# Designing a minibinder against a Halorubrum type IV pilin

An exposed protein strand poses a particular chemical problem: its backbone needs hydrogen-bond partners, while its side chains may need anything from an oily cover to an opposite charge. On the type IV pilin of Halorubrum sp. Atlit-26R, such a strand mixes leucines with arginines, and the adjoining loops are rich in acidic residues.

Target sequence: MDTLKSSASSSNLTRRLGLGDQLGDTAPQATFTIDDNSTDTINITKTGGQSIDGDDLALSVDGERVNESIGGGPWQTGERRQISSDSEFAGGEAVVRIIHDPSGNAIFERTWDFS

Starting binder, 94 residues: SSYYLVKRVKAAARELAEEAGLDPQRVINTALELLSQLRNKDPDVRIEYDENGNPFVRRPLRDKKTGTRYTVVVKLGEEGGRPYLEITVRVEPN

Modelled complex:
């Protein structure tokens, strides 16, 4: 049930989602390698592990999510995906993570130099 | 996979952003990241608690187009034994 609230000095807009038994999915196991990047894209190849639906995955850079999802449907070993960021990457070293939304877990983490 | 939860969070965050006149993609991405941080109990993230002990995380932001300051809050709570996720967009006065 969704509700809207407001206050005298600021406006609060709220939505509430009932969860039932939907939390706690198990994270899949997979391996990846970062190939290269542009100013707002990064290319990553899946190198092993379980097939994972790319629509369940998102990219995070230095703890900030940069896209709604990686997308592209089931991601098989050997496949390279070009992943877009909603904003340009800051230059220099950053920690790149792949987040598996159903489990809430990071399934990949690596420092990468965005120079 | 809990595909439907992510879809529901995206839809709720989009509605909130549109009602507040904010960039929907930024609010969506923030809500999803805060949910992930909360579910993982990320040690680098300050988790706060409301008066009933429900954990939440928040992130202050500024809308690029309008300059509006706002905060996205994601809370995991329970009501009558039933868990819920709550997303709030708090728009600050200038």
């Amino acid at each position: 049930m969704d509700t809207l609230k407001s206050s005298a000095s600021s406006s609060n807009l709220t939505r509430r989602l009932g969860l039932g038994d939907q939390l706690g999915d198990t994270a899949p196991q997979a391996t990846f390698t970062i190939d290269d990047n542009s100013t707002d894209t990064i290319n990553i190849t899946k190198t092993g592990g379980q097939s994972i639906d790319g629509d369940d995955l998102a990219l995070s850079v230095d703890g900030e999510r940069v896209n709604e999802s990686i997308g592209g449907g089931p991601w098989q070993t050997g496949e390279r995906r070009q992943i877009s960021s909603d904003s340009e990457f800051a230059g220099g070293e950053a920690v790149v993570r792949i987040i598996h939304d159903p489990s809430g877990n990071a399934i990949f983490e690596r420092t990468w130099d965005f120079s | 996979s809990s595909y439907y939860l992510v879809k529901r969070v995206k839809a709720a965050a989009r509605e909130l952003a549109e009602e507040a006149g904010l960039d929907p993609q930024r609010v969506i991405n923030t809500a999803l990241e805060l949910l992930s941080q909360l579910r993982n109990k990320d040690p680098d993230v300050r988790i706060e608690y409301d008066e009933n002990g429900n954990p939440f995380v928040r992130r202050p932001l500024r809308d690029k187009k309008t300059g509006t300051r706002y905060t996205v809050v994601v809370k995991l709570g329970e009501e009558g034994g039933r868990p819920y996720l709550e997303i709030t967009v708090r728009v600050e006065p200038n």

All structures and outcomes here are computed, and none has been confirmed by experiment.

Initially, the binder's strand 4 pairs with the target's backbone from Ser11 to Leu19, and two helices add side-chain contacts. Each round mutates the incumbent, the best design so far. Residues belong to the binder unless identified as the target's.

## Helix 2 and the N-terminal end

Round 1. If built, would a variant with Arg26 to Lys and Lys41 to Gly outbind the incumbent?

Result: Probably not; they are predicted to be even, and the incumbent stays. Lys26 forms a salt bridge with target Glu64, where the arginine had no steady partner. Position 41 makes no lasting contact either way. An exposed bridge may barely repay the cost of shedding water.

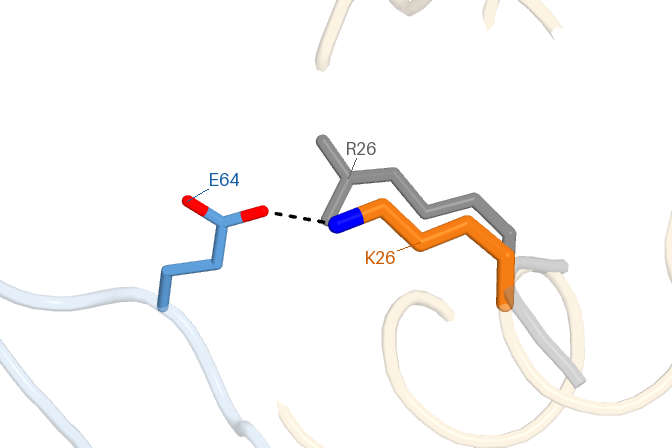
Arg26 to Lys beside target Glu64, with the old side chain gray, the new one orange and target residues blue. In every panel, a dashed line is a polar contact in that particular model; only those that persist from model to model count as bonds in the text.

Round 2. Do Tyr3 to Trp and Gln25 to Glu give a better predicted binder?

Result: No, a comparable one, and neither is kept. Tyr3 only grazed target Asp56, and tryptophan finds no steady partner. Glu25 loses the glutamine's hydrogen bond to target Glu68, as expected between two acids. New contacts from Glu33 to target Ser60 and Gly63 may compensate.

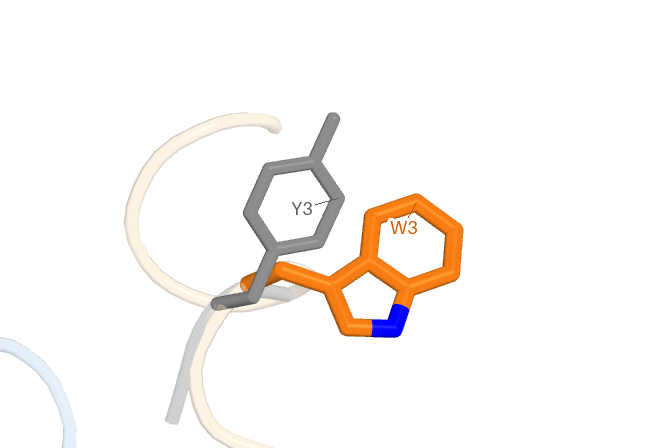
Tyr3 to Trp, with the old binder laid onto the new pose and no target residue close enough to draw.

Round 3. What is the net effect of Ser36 to Tyr and Val91 to Gln?

Result: A predicted gain in binding, and both are carried forward. Ser36 had no steady contact, whereas tyrosine lies against target Arg97, Ile99, Asn105 and Ala106. Position 91 keeps its backbone bond to target Ser11. The ring covering that partly nonpolar patch is the likelier cause, though it is not tested alone.

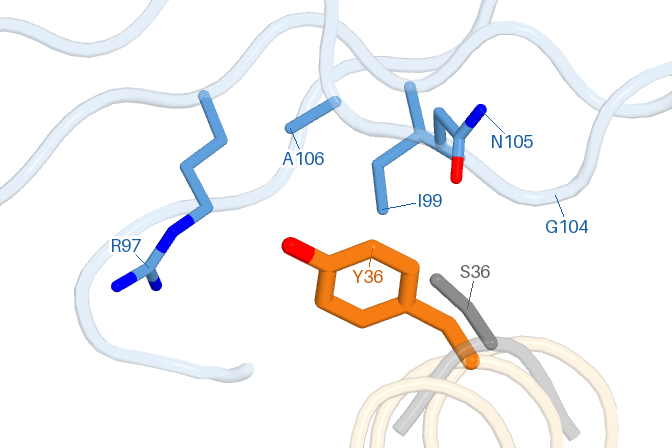
Ser36 to Tyr among target Arg97, Ile99, Asn105 and Ala106.

Round 4. Is there any binding penalty from Tyr3 to Phe, Val6 to Tyr and Glu92 to Lys?

Result: None; a bonus is predicted, and all three join the incumbent. Val6 touched target Asp101; the longer tyrosine also covers target Pro102 and hydrogen-bonds to target Asp56. Phe3 merely brushes target Gln22, and position 92 stays unengaged. Aromatic rings sit well on proline, making Tyr6 a plausible contributor.

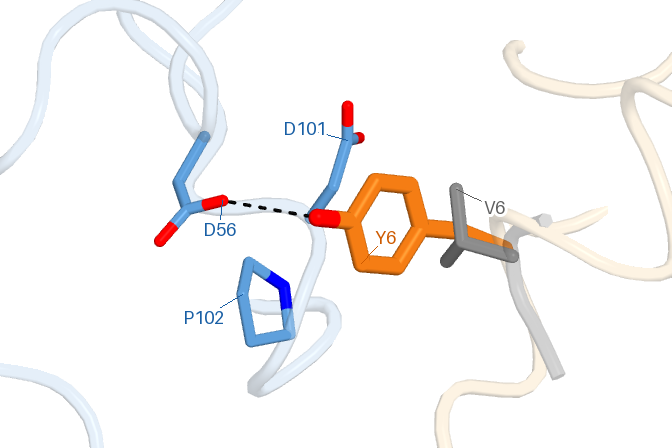
Val6 to Tyr near target Asp56, Asp101 and Pro102.

## The helices and the paired strand

Round 5. Are Tyr6 to Arg, Tyr36 to Ala and Ile87 to Thr harmful or helpful to the complex?

Result: Very harmful, by prediction, with no reliable binding arrangement; the incumbent stays. Both recently added rings are removed. Ile87, backbone-bonded to target Arg15, also becomes more polar. Lost nonpolar packing could explain the outcome, but the three effects cannot be separated.

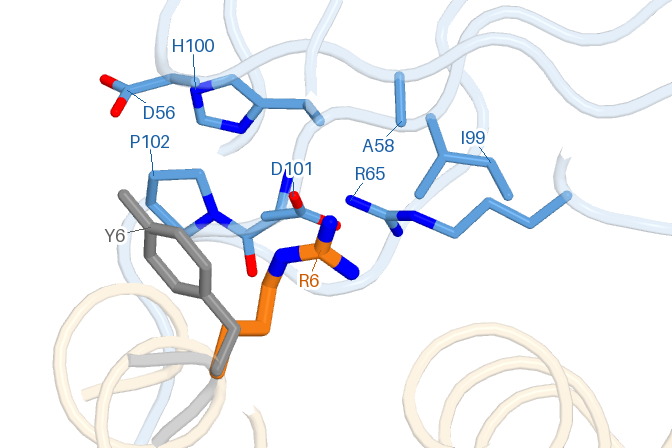
Tyr6 to Arg, laid onto the earlier pose near target Asp56, Asp101 and Pro102.

Round 6. Do Glu19 to Asp, Asn40 to Phe and Glu86 to Ala make a weaker or stronger partner?

Result: Much weaker in the model, so they are dropped. The shorter Asp19 loses the salt bridge to target Arg15, and Ala86 loses the one to target Arg16. Phe40 rests on target Gly104 and Asn105 but cannot replace the asparagine's hydrogen bond to the glycine backbone. Packing apparently fails to offset these polar losses.

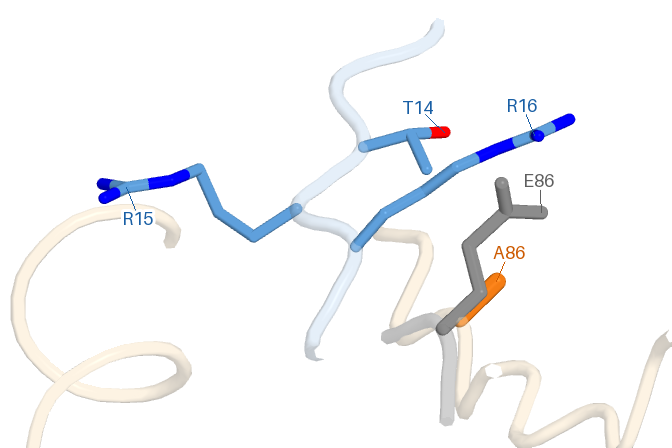
Glu86 to Ala opposite target Thr14, Arg15 and Arg16.

Round 7. Would a variant with Leu16 to Ile, Gln37 to Tyr and Leu85 to Phe beat the incumbent?

Result: Probably not; it is predicted to fall far short, cannot be placed confidently, and is discarded. Leu16 lay along target residues 13 to 15, Leu85 against target Leu17 and Leu19, and Gln37 bonded to the backbone of target Gly63. Both leucine replacements remain hydrophobic, so shape may matter here.

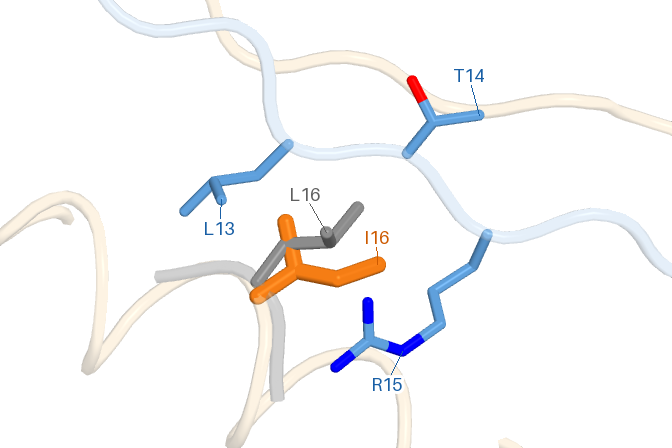
Leu16 to Ile, laid onto the earlier pose beside target Leu13, Thr14 and Arg15.

Round 8. Is the variant with Glu33 to Leu, Asn40 to Gly and Glu86 to Met predicted to bind better?

Result: No, far worse, with its position uncertain; the incumbent stands. Glu33 hydrogen-bonded to target Ser60 and the backbone of target Arg65, which leucine's side chain cannot do. The groups that bonded to target Gly104 and Arg16 also disappear, possibly compounding the loss.

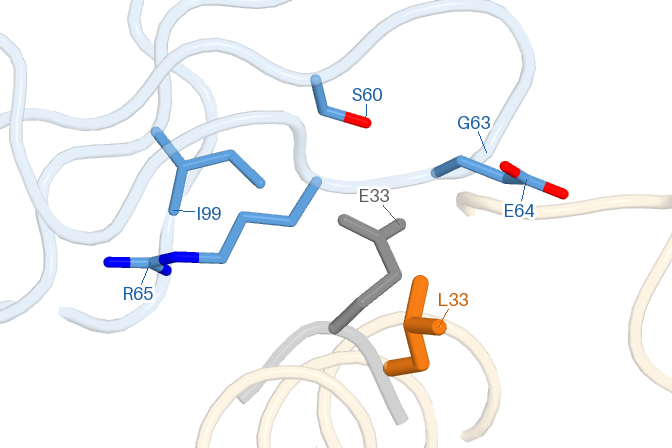
Glu33 to Leu, laid onto the earlier pose near target Ser60, Gly63, Glu64 and Arg65.

Round 9. What net effect follows from Tyr36 to Phe and Gln37 to Arg?

Result: A large predicted loss, and neither is retained. Phe36 still touches target Ile99 and Asn105 but no longer target Arg97 or Ala106. Arg37 gives up the hydrogen bond to target Gly63. Either tyrosine's extra reach or glutamine's amide could be what is missed.

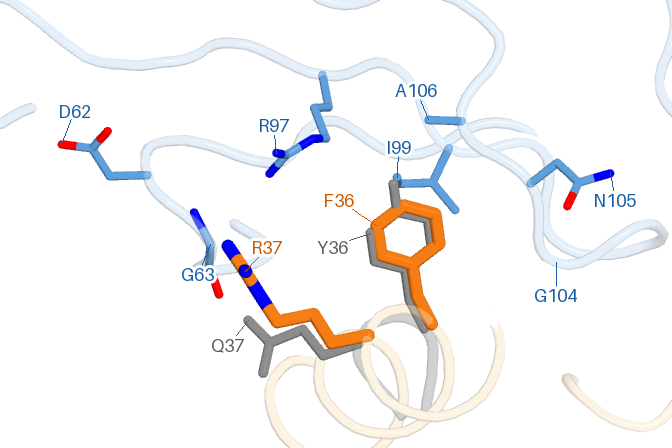
Tyr36 to Phe and Gln37 to Arg, with target Gly63, Arg97, Ile99, Asn105 and Ala106.

## The N-terminal loop and other contacts

Round 10. Do Phe3 to Arg and Glu86 to Arg carry a binding penalty?

Result: No, a predicted bonus, and both are adopted. Where Phe3 was nearly free, Arg3 lies against target Leu23 and bonds with it backbone to backbone. Tyr4 also reaches that leucine, and Leu5's backbone bonds to target Gln22. Arg86 still touches target Thr14 but forfeits the bridge to target Arg16, while Tyr6 releases target Asp56. The newly seated loop seems to outweigh both losses.

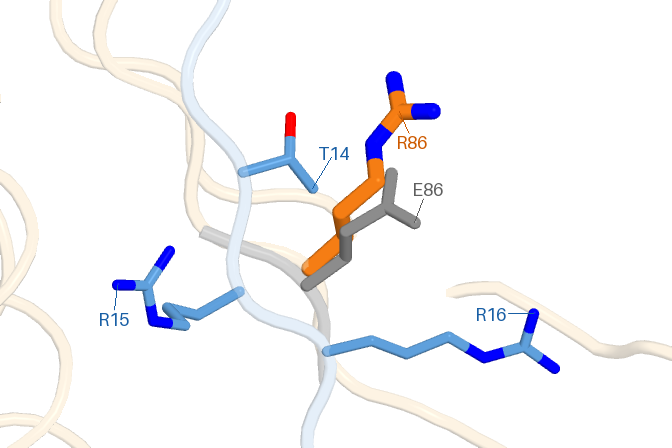
Glu86 to Arg opposite target Thr14, Arg15 and Arg16.

Round 11. Do Arg3 to Tyr and Val89 to Ile harm or help?

Result: They are predicted to do considerable harm and are rejected. Ile89 preserves the backbone bond to target Leu13, but Tyr3 leaves target Leu23. Tyr4 loses target Asp25 and Pro102, and Leu5 loses target Gln22. The loop's detachment is the likelier explanation, and Tyr6 regaining target Asp56 does not make up for it.

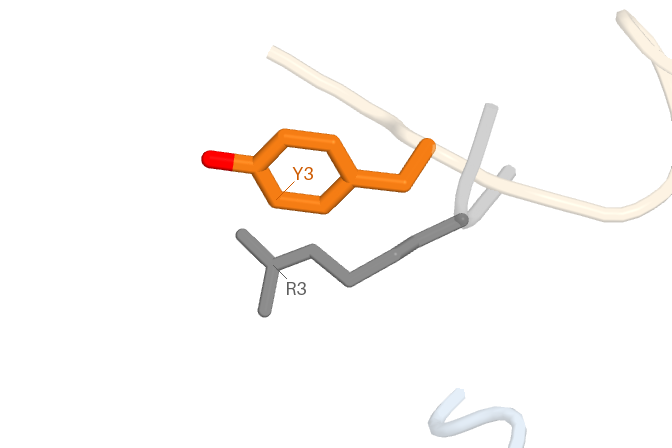
Arg3 to Tyr, with the old binder laid onto the new pose and no target residue near enough to show.

Round 12. Is the variant with Val9 to Ala and Glu33 to Tyr a weaker or stronger partner?

Result: Far weaker, the prediction suggests, so the incumbent holds. Position 9 only skims target Leu17 either way. Tyr33 keeps the bond to target Ser60 and reaches target Ile99, but loses the backbone bond to target Arg65. Arg3 and Tyr4 also leave target Leu23, which the local contacts do not explain.

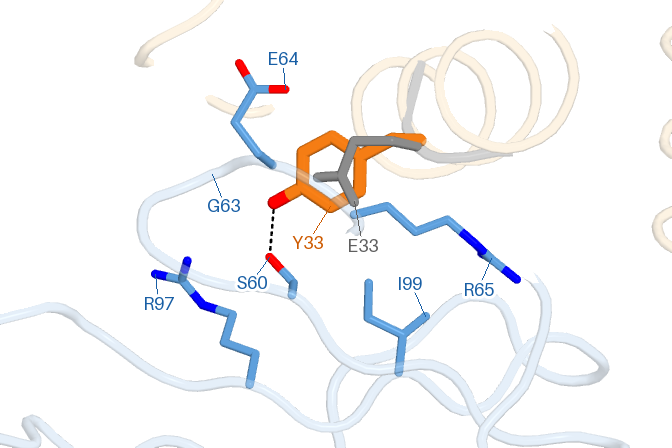
Glu33 to Tyr among target Ser60, Gly63, Arg65 and Ile99.

## The face around target Arg65 and its surroundings

Round 13. With Lys10 to Tyr and Leu32 to Trp, would the binder outperform the incumbent?

Result: Probably not; predicted binding is far poorer, no dependable arrangement emerges, and both are dropped. Tyrosine lacks the charge with which Lys10 bridged to target Glu68. Tryptophan may be too bulky where Leu32 rested on target Arg65.

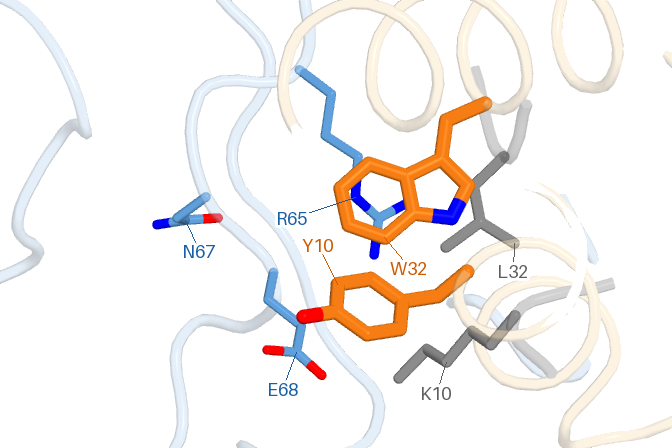
Leu32 to Trp and Lys10 to Tyr near target Arg65, Asn67 and Glu68.

Round 14. Do Asn40 to Asp, Leu85 to Lys and Ile87 to Val improve predicted binding?

Result: No, it is far worse, with no trustworthy placement; the incumbent remains. Aspartate lacks the amide that can donate a hydrogen bond to target Gly104. Lysine brings charge where Leu85 met target Leu17 and Leu19, and valine trims the paired strand. Each could contribute.

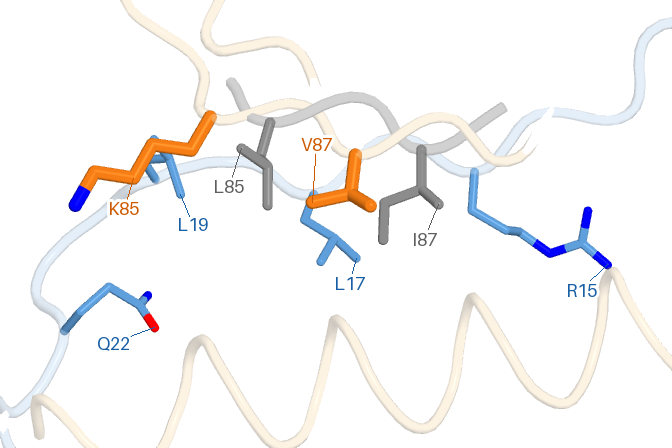
Leu85 to Lys and Ile87 to Val, laid onto the earlier pose beside target Arg15, Leu17 and Leu19.

Round 15. What is the net effect of Arg26 to Glu, Leu32 to Tyr and Glu79 to Ser?

Result: A large computed loss and an unresolved complex, so none is kept. In the incumbent, Arg26 now bridges to target Glu64, and Glu79 to target Arg16. Reversing one charge and removing the other would forfeit both bridges, while the ring may crowd target Arg65.

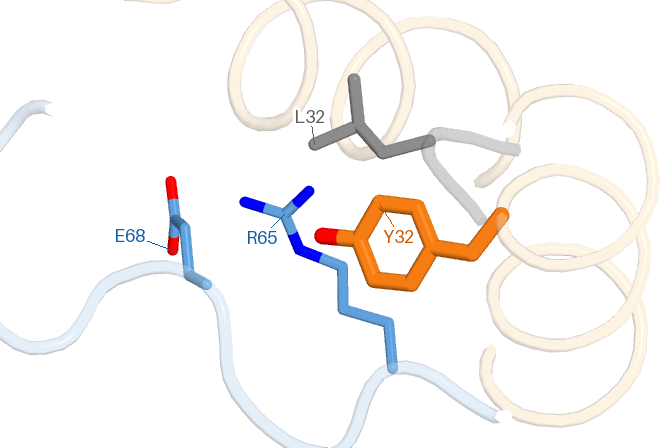
Leu32 to Tyr near target Arg65 and Glu68.

Round 16. Is there a penalty for Ala20 to Met, Arg26 to Val and Asn40 to Gln?

Result: Yes, a heavy predicted one, and the incumbent is unchanged. Met20 reaches target Leu13 better than alanine did, and Gln40 preserves the bond to target Gly104. However, Val26 loses target Glu64, and Leu5 and Arg8 release target Gln22. The design did without the Glu64 bridge at the outset, so the N-terminal loosening may matter more.

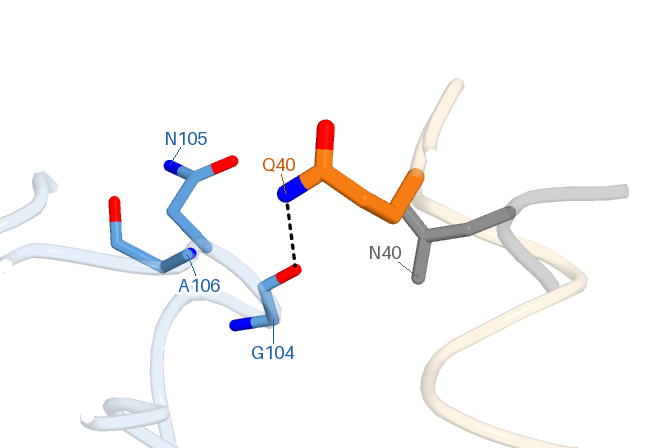
Asn40 to Gln beside target Gly104, Asn105 and Ala106.

Round 17. Are Arg3 to Ile and Lys92 to Tyr harmful or helpful?

Result: Very harmful in the prediction, leaving no credible pose, and both are discarded. Lys92 hardly touched target Ser10, whereas Arg3 held target Leu23. Suspicion therefore falls on position 3, where branched isoleucine may not suit the loop's shape.

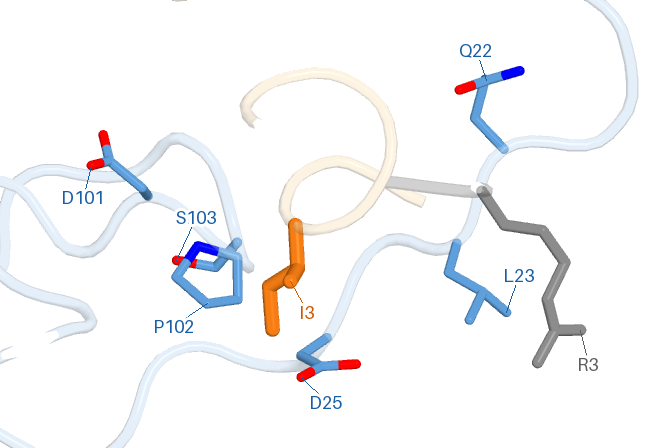
Arg3 to Ile, laid onto the earlier pose near target Gln22, Leu23, Asp25 and Pro102.

Round 18. Do Gln25 to Lys and Leu32 to Phe make a weaker or stronger partner?

Result: A much weaker one is predicted, so the incumbent stays. Lys25 loses the hydrogen bond to target Glu68 and only brushes target Asp86, despite its opposite charge. Phe32 still rests on target Arg65, but Arg3 and Tyr4 leave target Leu23. The larger ring may shift the binder's seating.

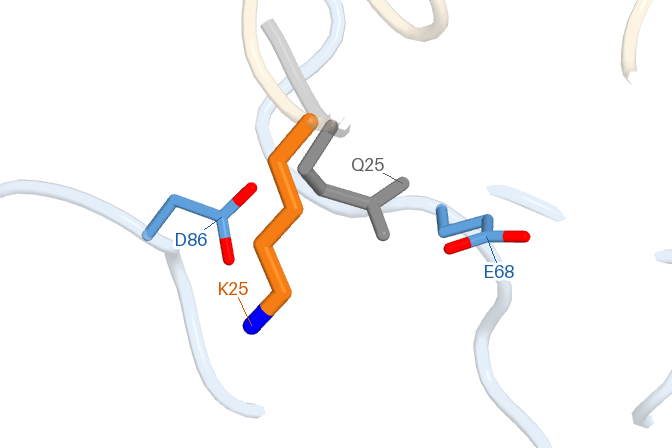
Gln25 to Lys near target Glu68 and Asp86.

## The whole interface

The best design comes from round 10 and is predicted to bind far better than the start, with a confidently modelled interface. It carries Tyr3 to Arg, Val6 to Tyr, Ser36 to Tyr, Glu86 to Arg, Val91 to Gln and Glu92 to Lys.

Final sequence: SSRYLYKRVKAAARELAEEAGLDPQRVINTALELLYQLRNKDPDVRIEYDENGNPFVRRPLRDKKTGTRYTVVVKLGEEGGRPYLRITVRQKPN

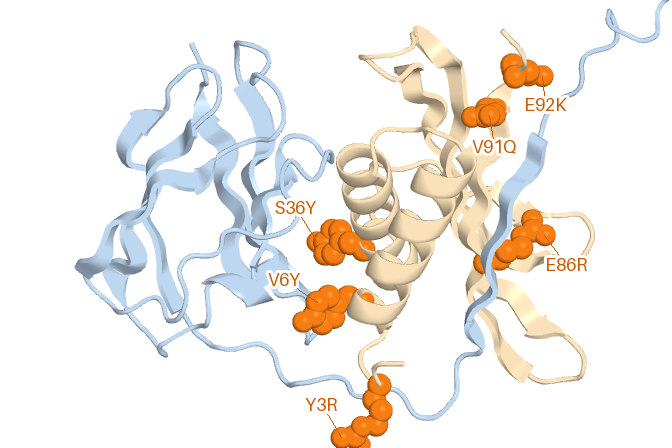
The final complex, with the target pale blue, the binder pale orange and side chains that differ from the start as orange spheres.

Because mutations came in groups, individual preferences remain inferences. The predictions favor backbone pairing through positions 83 to 91, with Leu16 and Leu85 covering the target's strand. They favor tyrosine at 36 over target Ile99, tyrosine at 6 against target Pro102, and Arg3 with the loop seated on target Leu23.

Around these, they favor Glu33, Gln37 and Asn40 as hydrogen-bond partners for the target's backbone, Lys10 opposite target Glu68, and acids at 15, 19 and 79 facing target Arg15 and Arg16. The salt bridge from position 86 and the hydrogen bond from Tyr6 appear dispensable.

The predictions argue against aromatic rings at 32, charge or extra bulk at 85, trading the polar side chains of helix 2 for hydrophobic ones, and changes that lift the N-terminal loop off the target.